# Designing a nanobody against an ATP synthase epsilon chain

The target is the ATP synthase epsilon chain of Proteiniclasticum sp. QWL-01.

Target sequence: MHLKIVTMEQTLWDEEILSIQAESPTGQFVILSHHAPLIAMTIPSPTVLTLADRQKKILYTGDGILRVLNNEVIFITDQAEWKEALDATGIRAQLATVERELTSPGAPTHLKEEKIRLTAQLKTALLPE

Starting nanobody, numbered sequentially: QVQLVETGGGLVQPGGSLKLSCAASGSISGILIYGWYRQAPGKQRELVATMAFDGSTDSEDSVKGRFTISRDNAKNTVYLQMNSLKPEDTAVYYCNAIKFSRGGTSYWGQGTQVTVSS

Predicted starting complex, target first:
């Protein structure tokens, strides 16, 4: 099936795949060829592509929508980064800082959002290939 | 906040045509995808056609080649041109729009009835 992954700024993927694994608020899901029509909301999480040769490509994707129609998939997300571009050590340090600041009562909402993003990016960076 | 109003439904004979309109108003900047859905009595709502923010379109196999989604940016209106209508196309047609948010924010119109019968 054909997959396109886009942000408002760039196209990250526009090629054939065997499957895509993503995460919605209700859990992880997998799209295979000839899947029924679907629009799914996605949350910050690892996204896993399986290619025709069975190799995997792994990226972080933020909030988004994933549309399946007519054996074509478009994944529109606010942020995307390939696993190889993620700095796990730097992400761990940033996450530790954010978690310490969140122990204060009334912590700003942006810190909760940062924790969500950094947690998902770290999970993505650490997934085995 | 986004408001969606569908118009253009009605009664049509098999083989006929209708053009549905979905007028969008309110905070319409940042809509990522428009969708047309339909729901026949006693059935689940099903996705018919979509238009993404980059202008890409697609339609469900049973309507491909017969239904075309389009947009007039000056009027903030999305259309569904329906040709070669069949009795199985009889349904309430709904317009949908989605903006980014955690868990997604989905907006729906009230629907417009399309009836295809001889």
């Amino acid at each position: 099936m054909h997959l396109k992954i886009v942000t408002m700024e760039q196209t990250l993927w526009d090629e054939e795949i065997l499957s895509i694994q993503a995460e919605s608020p209700t859990g992880q899901f997998v799209i295979l060829s000839h899947h029924a029509p679907l629009i799914a909301m996605t949350i910050p999480s690892p996204t896993v592509l399986t290619l025709a040769d069975r190799q995997k490509k792994i990226l972080y994707t933020g909030d988004g929508i994933l549309r399946v129609l007519n054996n074509e998939v478009i994944f529109i997300t606010d942020q995307a980064e390939w696993k190889e571009a993620l700095d796990a050590t730097g992400i761990r340090a940033q996450l530790a800082t954010v978690e310490r600041e969140l122990t204060s009562p009334g912590a700003p909402t942006h810190l909760k959002e940062e924790k969500i993003r950094l947690t998902a990016q770290l999970k993505t960076a650490l997934l085995p290939e | 906040q986004v408001q969606l109003v569908e118009t253009g439904g009605g009664l049509v004979q098999p083989g006929g045509s209708l053009k549905l309109s979905c007028a969008a108003s309110g905070s319409i900047s940042g809509i990522l995808i428009y969708g047309w859905y339909r729901q026949a009595p006693g059935k689940q709502r099903e996705l018919v056609a979509t238009m993404a923010f980059d202008g890409s379109t697609d339609s469900e196999d049973s309507v491909k080649g017969r239904f075309t989604i389009s947009r007039d940016n000056a009027k903030n209106t999305v259309y569904l041109q329906m040709n070669s209508l069949k009795p199985e196309d009889t349904a309430v047609y709904y317009c949908n729009a989605i903006k980014f948010s955690r868990g997604g924010t989905s907006y729906w119109g009230q629907g417009t009835q399309v009836t295809v019968s001889s």

All structures and binding effects here are computed, not measured.

## Trial 1: G103R

Problem: The starting nanobody is our template, the best design so far. Its CDR3 residue G103 grazes target P25, M41 and D63. Which way does G103R shift predicted affinity?

Solution: Neither way; affinity is likely about unchanged, and the template stays. The arginine only brushes the target, while binder R102 loses packing on target I43, P44 and D63. The added charge apparently finds no firm partner.

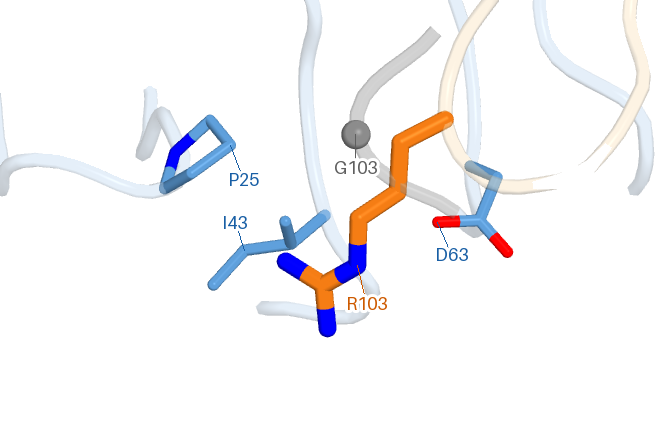
G103R near target P25, I43 and D63, with the old side chain gray, the new one orange and target residues blue. Each close-up shows one of several predicted models, with close polar atoms joined by dashes; the text follows the consensus of the predictions, so the two can differ.

## Trial 2: I33L+D58N

Problem: In CDR1, I33 packs against target I65 and R67. In CDR2, D58 rests on target L69, near the like-charged E72. Is I33L+D58N expected to keep, gain or lose binding?

Solution: It is likely to gain, and becomes the template. L33 keeps the same partners. N58 adds packing on target R67 and hydrogen bonds to E72 and the L69 backbone. Replacing repulsion with hydrogen bonding is a plausible cause, though neither mutation is tested alone.

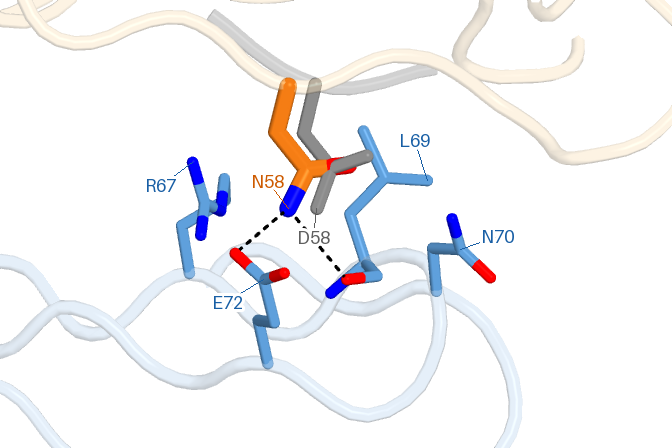
D58N with target R67, L69, N70 and E72.

## Trial 3: S59D+I98V

Problem: CDR2's S59 skims target L69 and N70, and CDR3's I98 packs on target M41 and I65. Before we order S59D+I98V, is it predicted to hurt binding?

Solution: Yes, predicted binding suffers, so the template stands. D59 remains peripheral, V98 keeps the same partners, and binder L33 picks up target I39. Valine may fill the space less well, but the contacts offer no clear explanation.

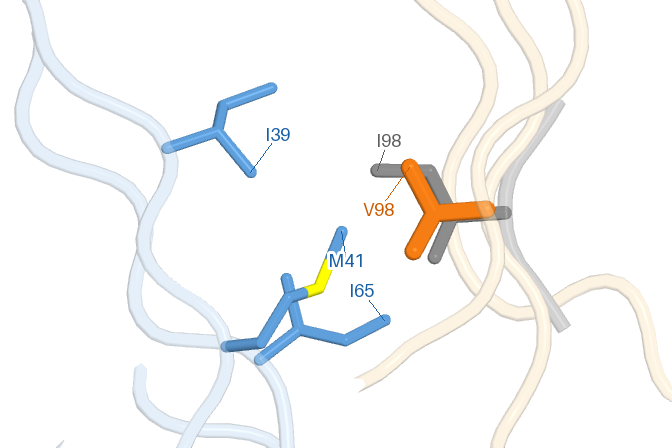
I98V with target I39, M41 and I65.

## Trial 4: L32F+N58P

Problem: CDR1's L32 lies against target I65 and I76, while binder N58 hydrogen-bonds to target L69 and E72. Determine whether predicted binding rises after L32F+N58P.

Solution: No, it falls sharply in the model, and both mutations are dropped. P58 still packs, but proline cannot donate hydrogen bonds. F32 trades target I65 for M8, which binder F53 loses. Either disruption could be responsible.

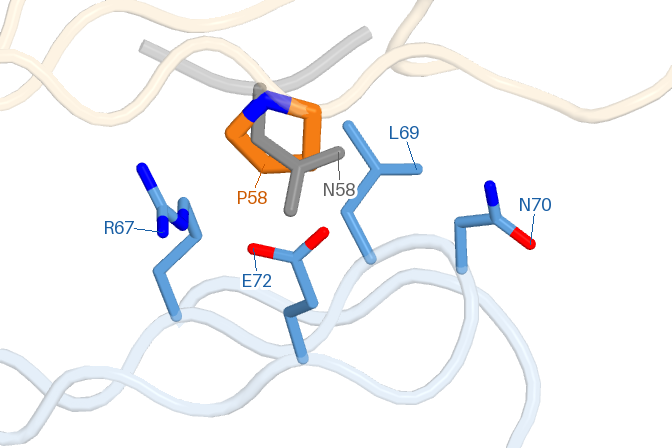
N58P with target R67, L69, N70 and E72.

## Trial 5: F100V+S101N

Problem: In CDR3, F100 covers target D63, G64, I76, T77 and D78, while S101 hardly reaches D63. Predict how F100V+S101N shifts affinity.

Solution: Affinity likely stays about level, and we keep the template. V100 packs on target D63, G64 and I65, and N101 remains marginal. The aromatic ring seems dispensable, perhaps because much of this patch is polar.

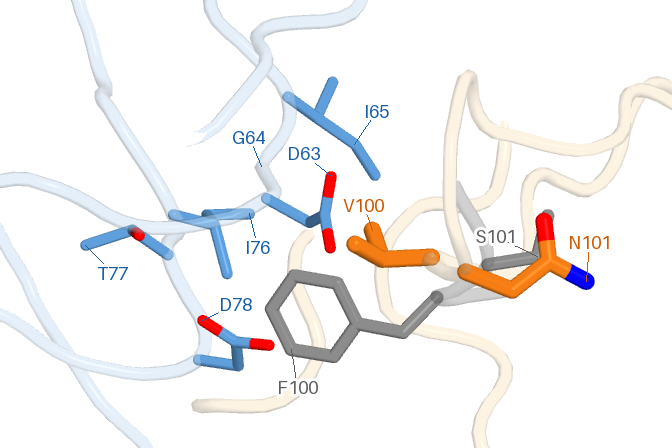
F100V+S101N with target D63, G64, I65, I76, T77 and D78.

## Trial 6: L33F

Problem: Binder L33 sits against I65 and R67 on a target strand. Should we expect L33F to keep, gain or lose binding?

Solution: It is likely to lose a great deal, so leucine stays. F33 keeps those partners and also reaches target I74 and I76, while binder R102 loses packing on target D63. Touching more need not mean fitting better: the ring may be too bulky here.

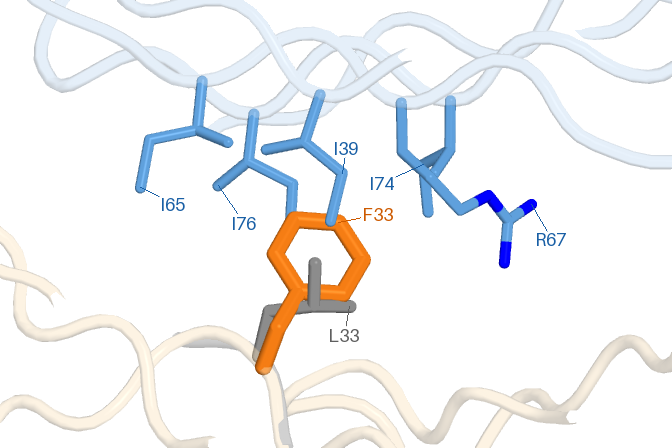
L33F with target I39, I65, R67, I74 and I76.

## Trial 7: L32I+F53G

Problem: Binder L32 touches target I65 and I76, and CDR2's F53 lies across target V6, M8 and I76. Does the model say L32I+F53G hurts binding?

Solution: Yes, predicted binding suffers badly, and the template is retained. I32 keeps its partners, but G53 makes no lasting contact, and binder R102 loses its salt bridge to target D63. Uncovering the hydrophobic patch is the likeliest cost, although the pair prevents a firm attribution.

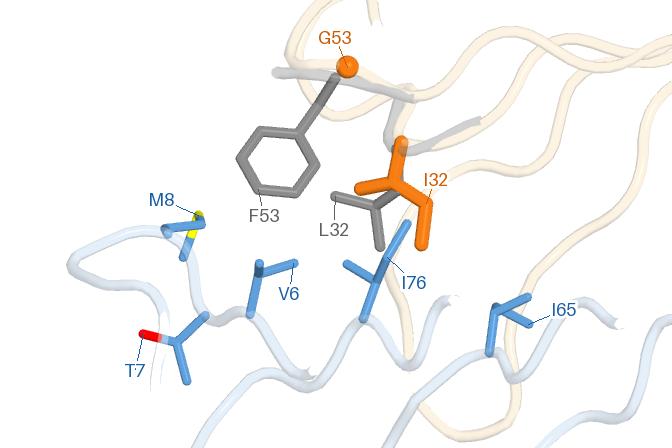
L32I+F53G with target V6, T7, M8, I65 and I76.

## Trial 8: S56D

Problem: CDR2's S56 only grazes target K4 and I74. Determine whether computed binding rises after S56D.

Solution: Yes, it is predicted to rise, and S56D joins the template. D56 packs on target K4 and I74 and forms salt bridges with K4 and R67. This mutation stands alone, so it earns the credit, probably because its carboxylate complements these positive strand residues.

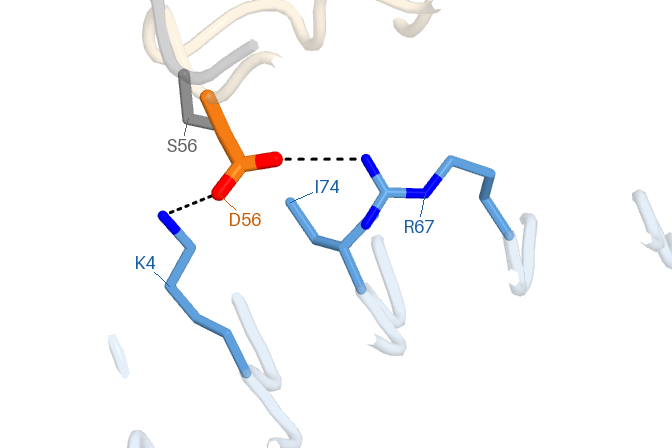
S56D with target K4, R67 and I74.

## Trial 9: I98G+F100Y

Problem: Binder I98 now contacts target I39, M41 and I65, and binder F100 contacts target D63, G64, T77 and D78. Predict the direction in which I98G+F100Y moves affinity.

Solution: Downward; affinity likely drops, and neither mutation is kept. G98 merely brushes target I65, whereas Y100 retains most of the old ring's partners. Binder L33 gains target I39, but this probably cannot replace the lost hydrophobic packing.

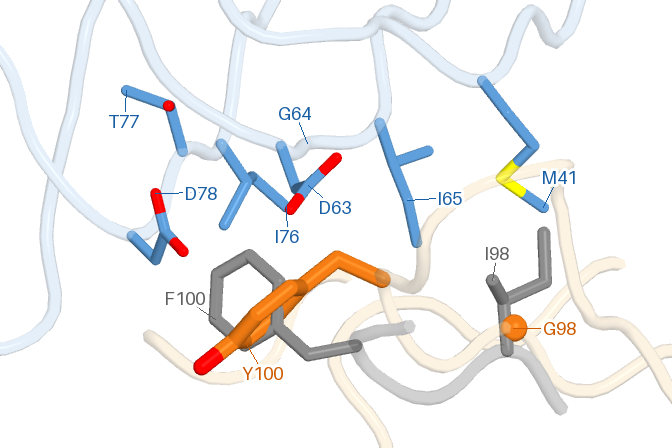
I98G+F100Y with target M41, D63, G64, I65, I76, T77 and D78.

## Trial 10: T50Y

Problem: CDR2's T50 packs against target R67 and hydrogen-bonds to it. Is T50Y expected to keep, gain or lose binding?

Solution: A large loss is likely, so threonine stays. Y50 packs on target R67, L69 and I74 without that hydrogen bond. Binder Y37 bonds to R67 instead, and framework L47 leaves target P37 and I39. The large ring seems to force its neighbors into a poorer arrangement.

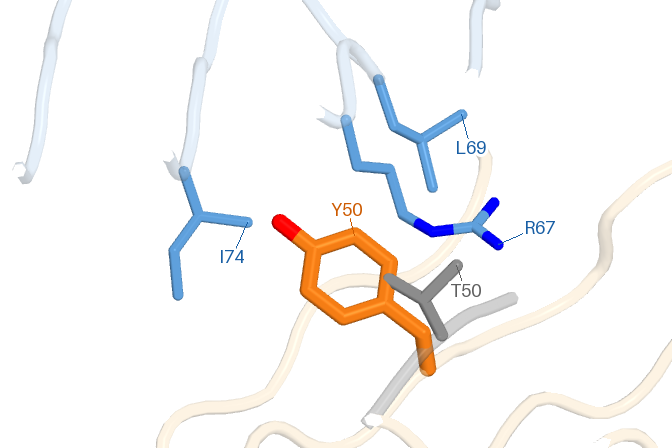
T50Y with target R67, L69 and I74.

## Trial 11: F100K+G104L

Problem: Binder F100 rests on target D63, G64, T77 and D78, while CDR3's G104 scarcely touches target M41. Before ordering F100K+G104L, should we expect it to hurt binding?

Solution: No, it is predicted to help, and becomes the template. K100 forms a salt bridge with target D78, and L104 packs on target M41, G64 and I65. Charge pairing and hydrophobic packing may both contribute, apparently outweighing some packing lost by binder R102.

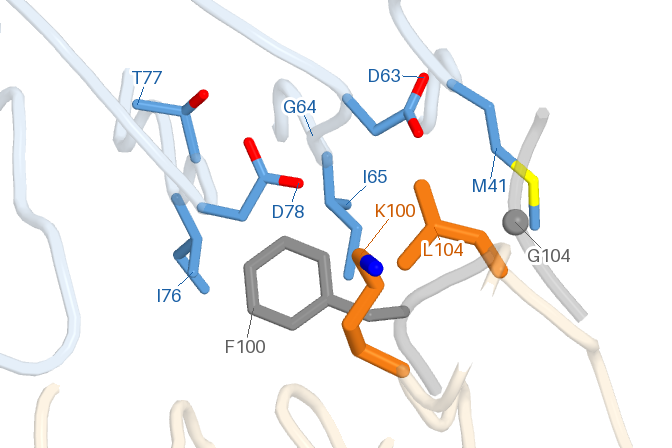
F100K+G104L with target M41, D63, G64, I65, I76, T77 and D78.

## Trial 12: D54I+D56T

Problem: In CDR2, D54 forms a salt bridge with target K4, and D56 with K4 and R67. Determine whether predicted binding rises after D54I+D56T.

Solution: No, it falls steeply in the model, and both aspartates stay. I54 packs on target V6 and T56 on target I74, but the salt bridges disappear. Hydrophobic contact appears a poor substitute for charge pairing here.

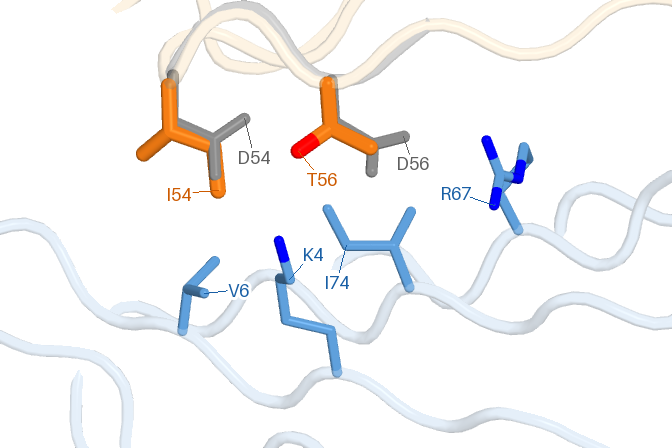
D54I+D56T with target K4, V6, R67 and I74.

## Trial 13: L32V+I98L

Problem: Binder L32 packs on target I65 and I76, and binder I98 on target M41 and I65. Predict which way L32V+I98L shifts affinity.

Solution: Downward; affinity likely drops, leaving the template unchanged. V32 keeps its partners, but L98 abandons both of its own for target I39, and binder L104 loses target G64. Shape may matter as much as hydrophobicity, though the shorter valine could share the blame.

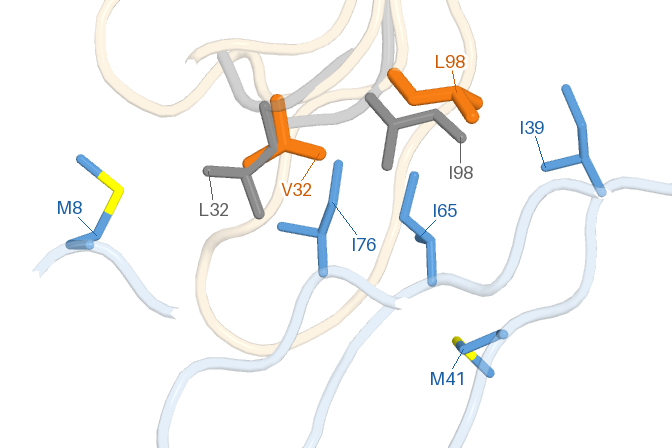
L32V+I98L with target M8, I39, M41, I65 and I76.

## Trial 14: L32V+A52S

Problem: Binder L32 meets target I65 and I76, while CDR2's A52 lightly brushes target I74 and I76. Is L32V+A52S expected to keep, gain or lose binding?

Solution: It is likely to lose, and is set aside. V32 no longer reaches target I65, S52 stays marginal, and binder D56 loses its salt bridge to target K4. Reduced reach, or a hydroxyl beside hydrophobic residues, could explain the decline.

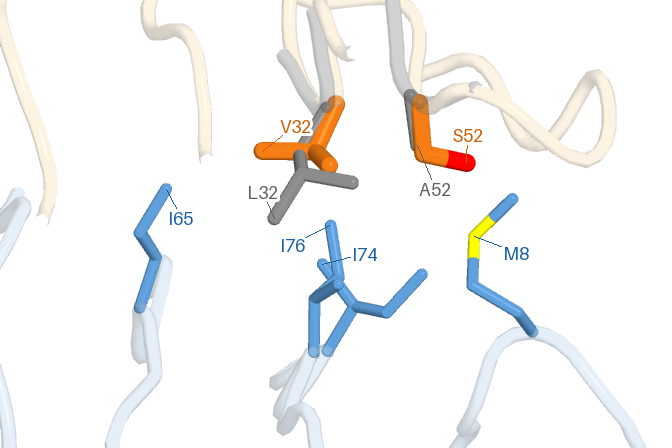
L32V+A52S with target M8, I65, I74 and I76.

## Trial 15: F53I+L104I

Problem: Binder F53 covers target V6, M8 and I76, and binder L104 covers target M41, G64 and I65. Is F53I+L104I predicted to hurt binding?

Solution: Yes, modelled binding suffers, so the template holds. I53 loses target V6. I104 keeps its partners, but binder I98 loses target M41, and binder D56 sits near the like-charged target E72. Both replacements are hydrophobic, yet together they seem to fit less well.

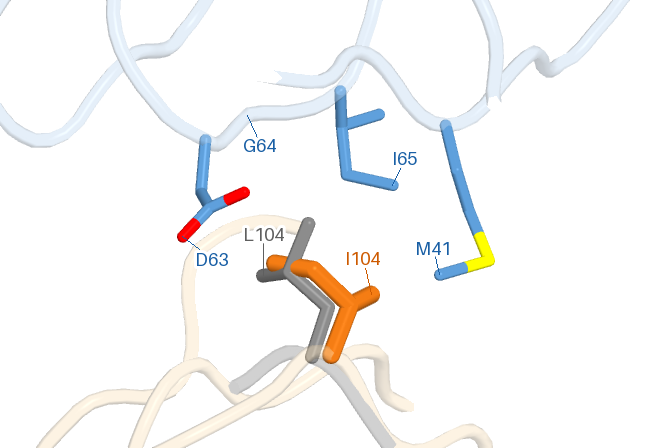
L104I with target M41, D63, G64 and I65.

## Trial 16: L33W+K100Y

Problem: Binder L33 now packs on target I65, and binder K100 forms a salt bridge with target D78. Determine whether predicted binding rises after L33W+K100Y.

Solution: No, it is predicted to fall heavily, and neither mutation is adopted. W33 leaves target I65 for I39, R67, I74 and I76, while Y100 offers D78 a hydrogen bond in place of charge pairing. Binder L32, L47 and D56 also lose contacts. Crowding would fit the L33F result, but the lost salt bridges may matter too.

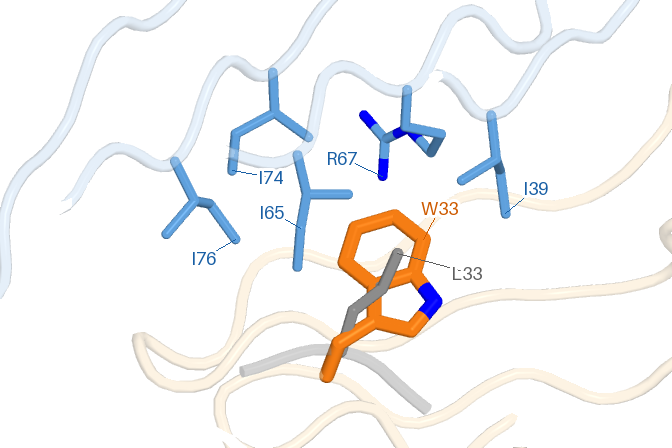
L33W with target I39, I65, R67, I74 and I76.

## Trial 17: L33N

Problem: Binder L33 lies against the hydrophobic side chain of target I65. Predict the direction in which L33N shifts affinity.

Solution: Downward; affinity likely drops sharply, and leucine is retained. N33 hydrogen-bonds to target R67, but both it and binder L104 lose packing on I65. Asparagine is near leucine in size, so this site probably needs nonpolar character as well as modest bulk.

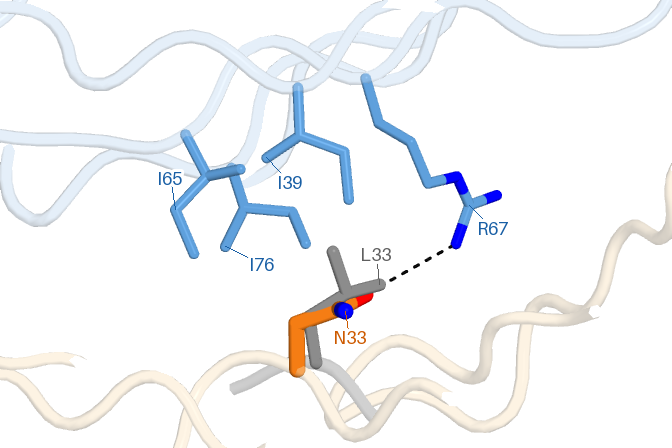
L33N with target I39, I65, R67 and I76.

## The best design and what the target wants

The best design is the template from trial 11, carrying I33L+S56D+D58N+F100K+G104L. It is predicted to bind far better than the start, with a confidently modelled interface.

Final sequence: QVQLVETGGGLVQPGGSLKLSCAASGSISGILLYGWYRQAPGKQRELVATMAFDGDTNSEDSVKGRFTISRDNAKNTVYLQMNSLKPEDTAVYYCNAIKKSRGLTSYWGQGTQVTVSS

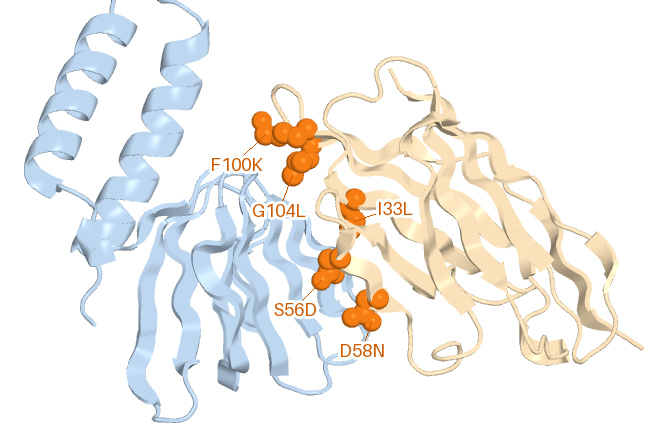
The final complex, with the target pale blue, the binder pale orange and side chains that differ from the start as orange spheres.

The predictions favor well-fitted hydrophobic side chains over the target's strands. Binder L32, L33, I98 and L104 gather around target I65, with L32 also on I76 and the latter two on M41. Binder F53 covers target V6, M8 and I76, and framework L47 meets target P37, I39 and L69.

Around this core, they favor matched polar groups. Binder D54 and D56 pair with target K4, D56 also with R67, and the small T50 hydrogen-bonds to R67. Neutral N58 bonds to target E72 and the L69 backbone. In CDR3, K100 pairs with target D78, and R102 with the helix residue E113.

The predictions argue most directly against aromatic rings or asparagine at binder position 33, and tyrosine at 50. With less certainty, since the mutations come in pairs, they discourage removing the acids at 54 and 56, placing proline at 58, and shrinking or reshaping the hydrophobic side chains at 32, 53, 98 and 104.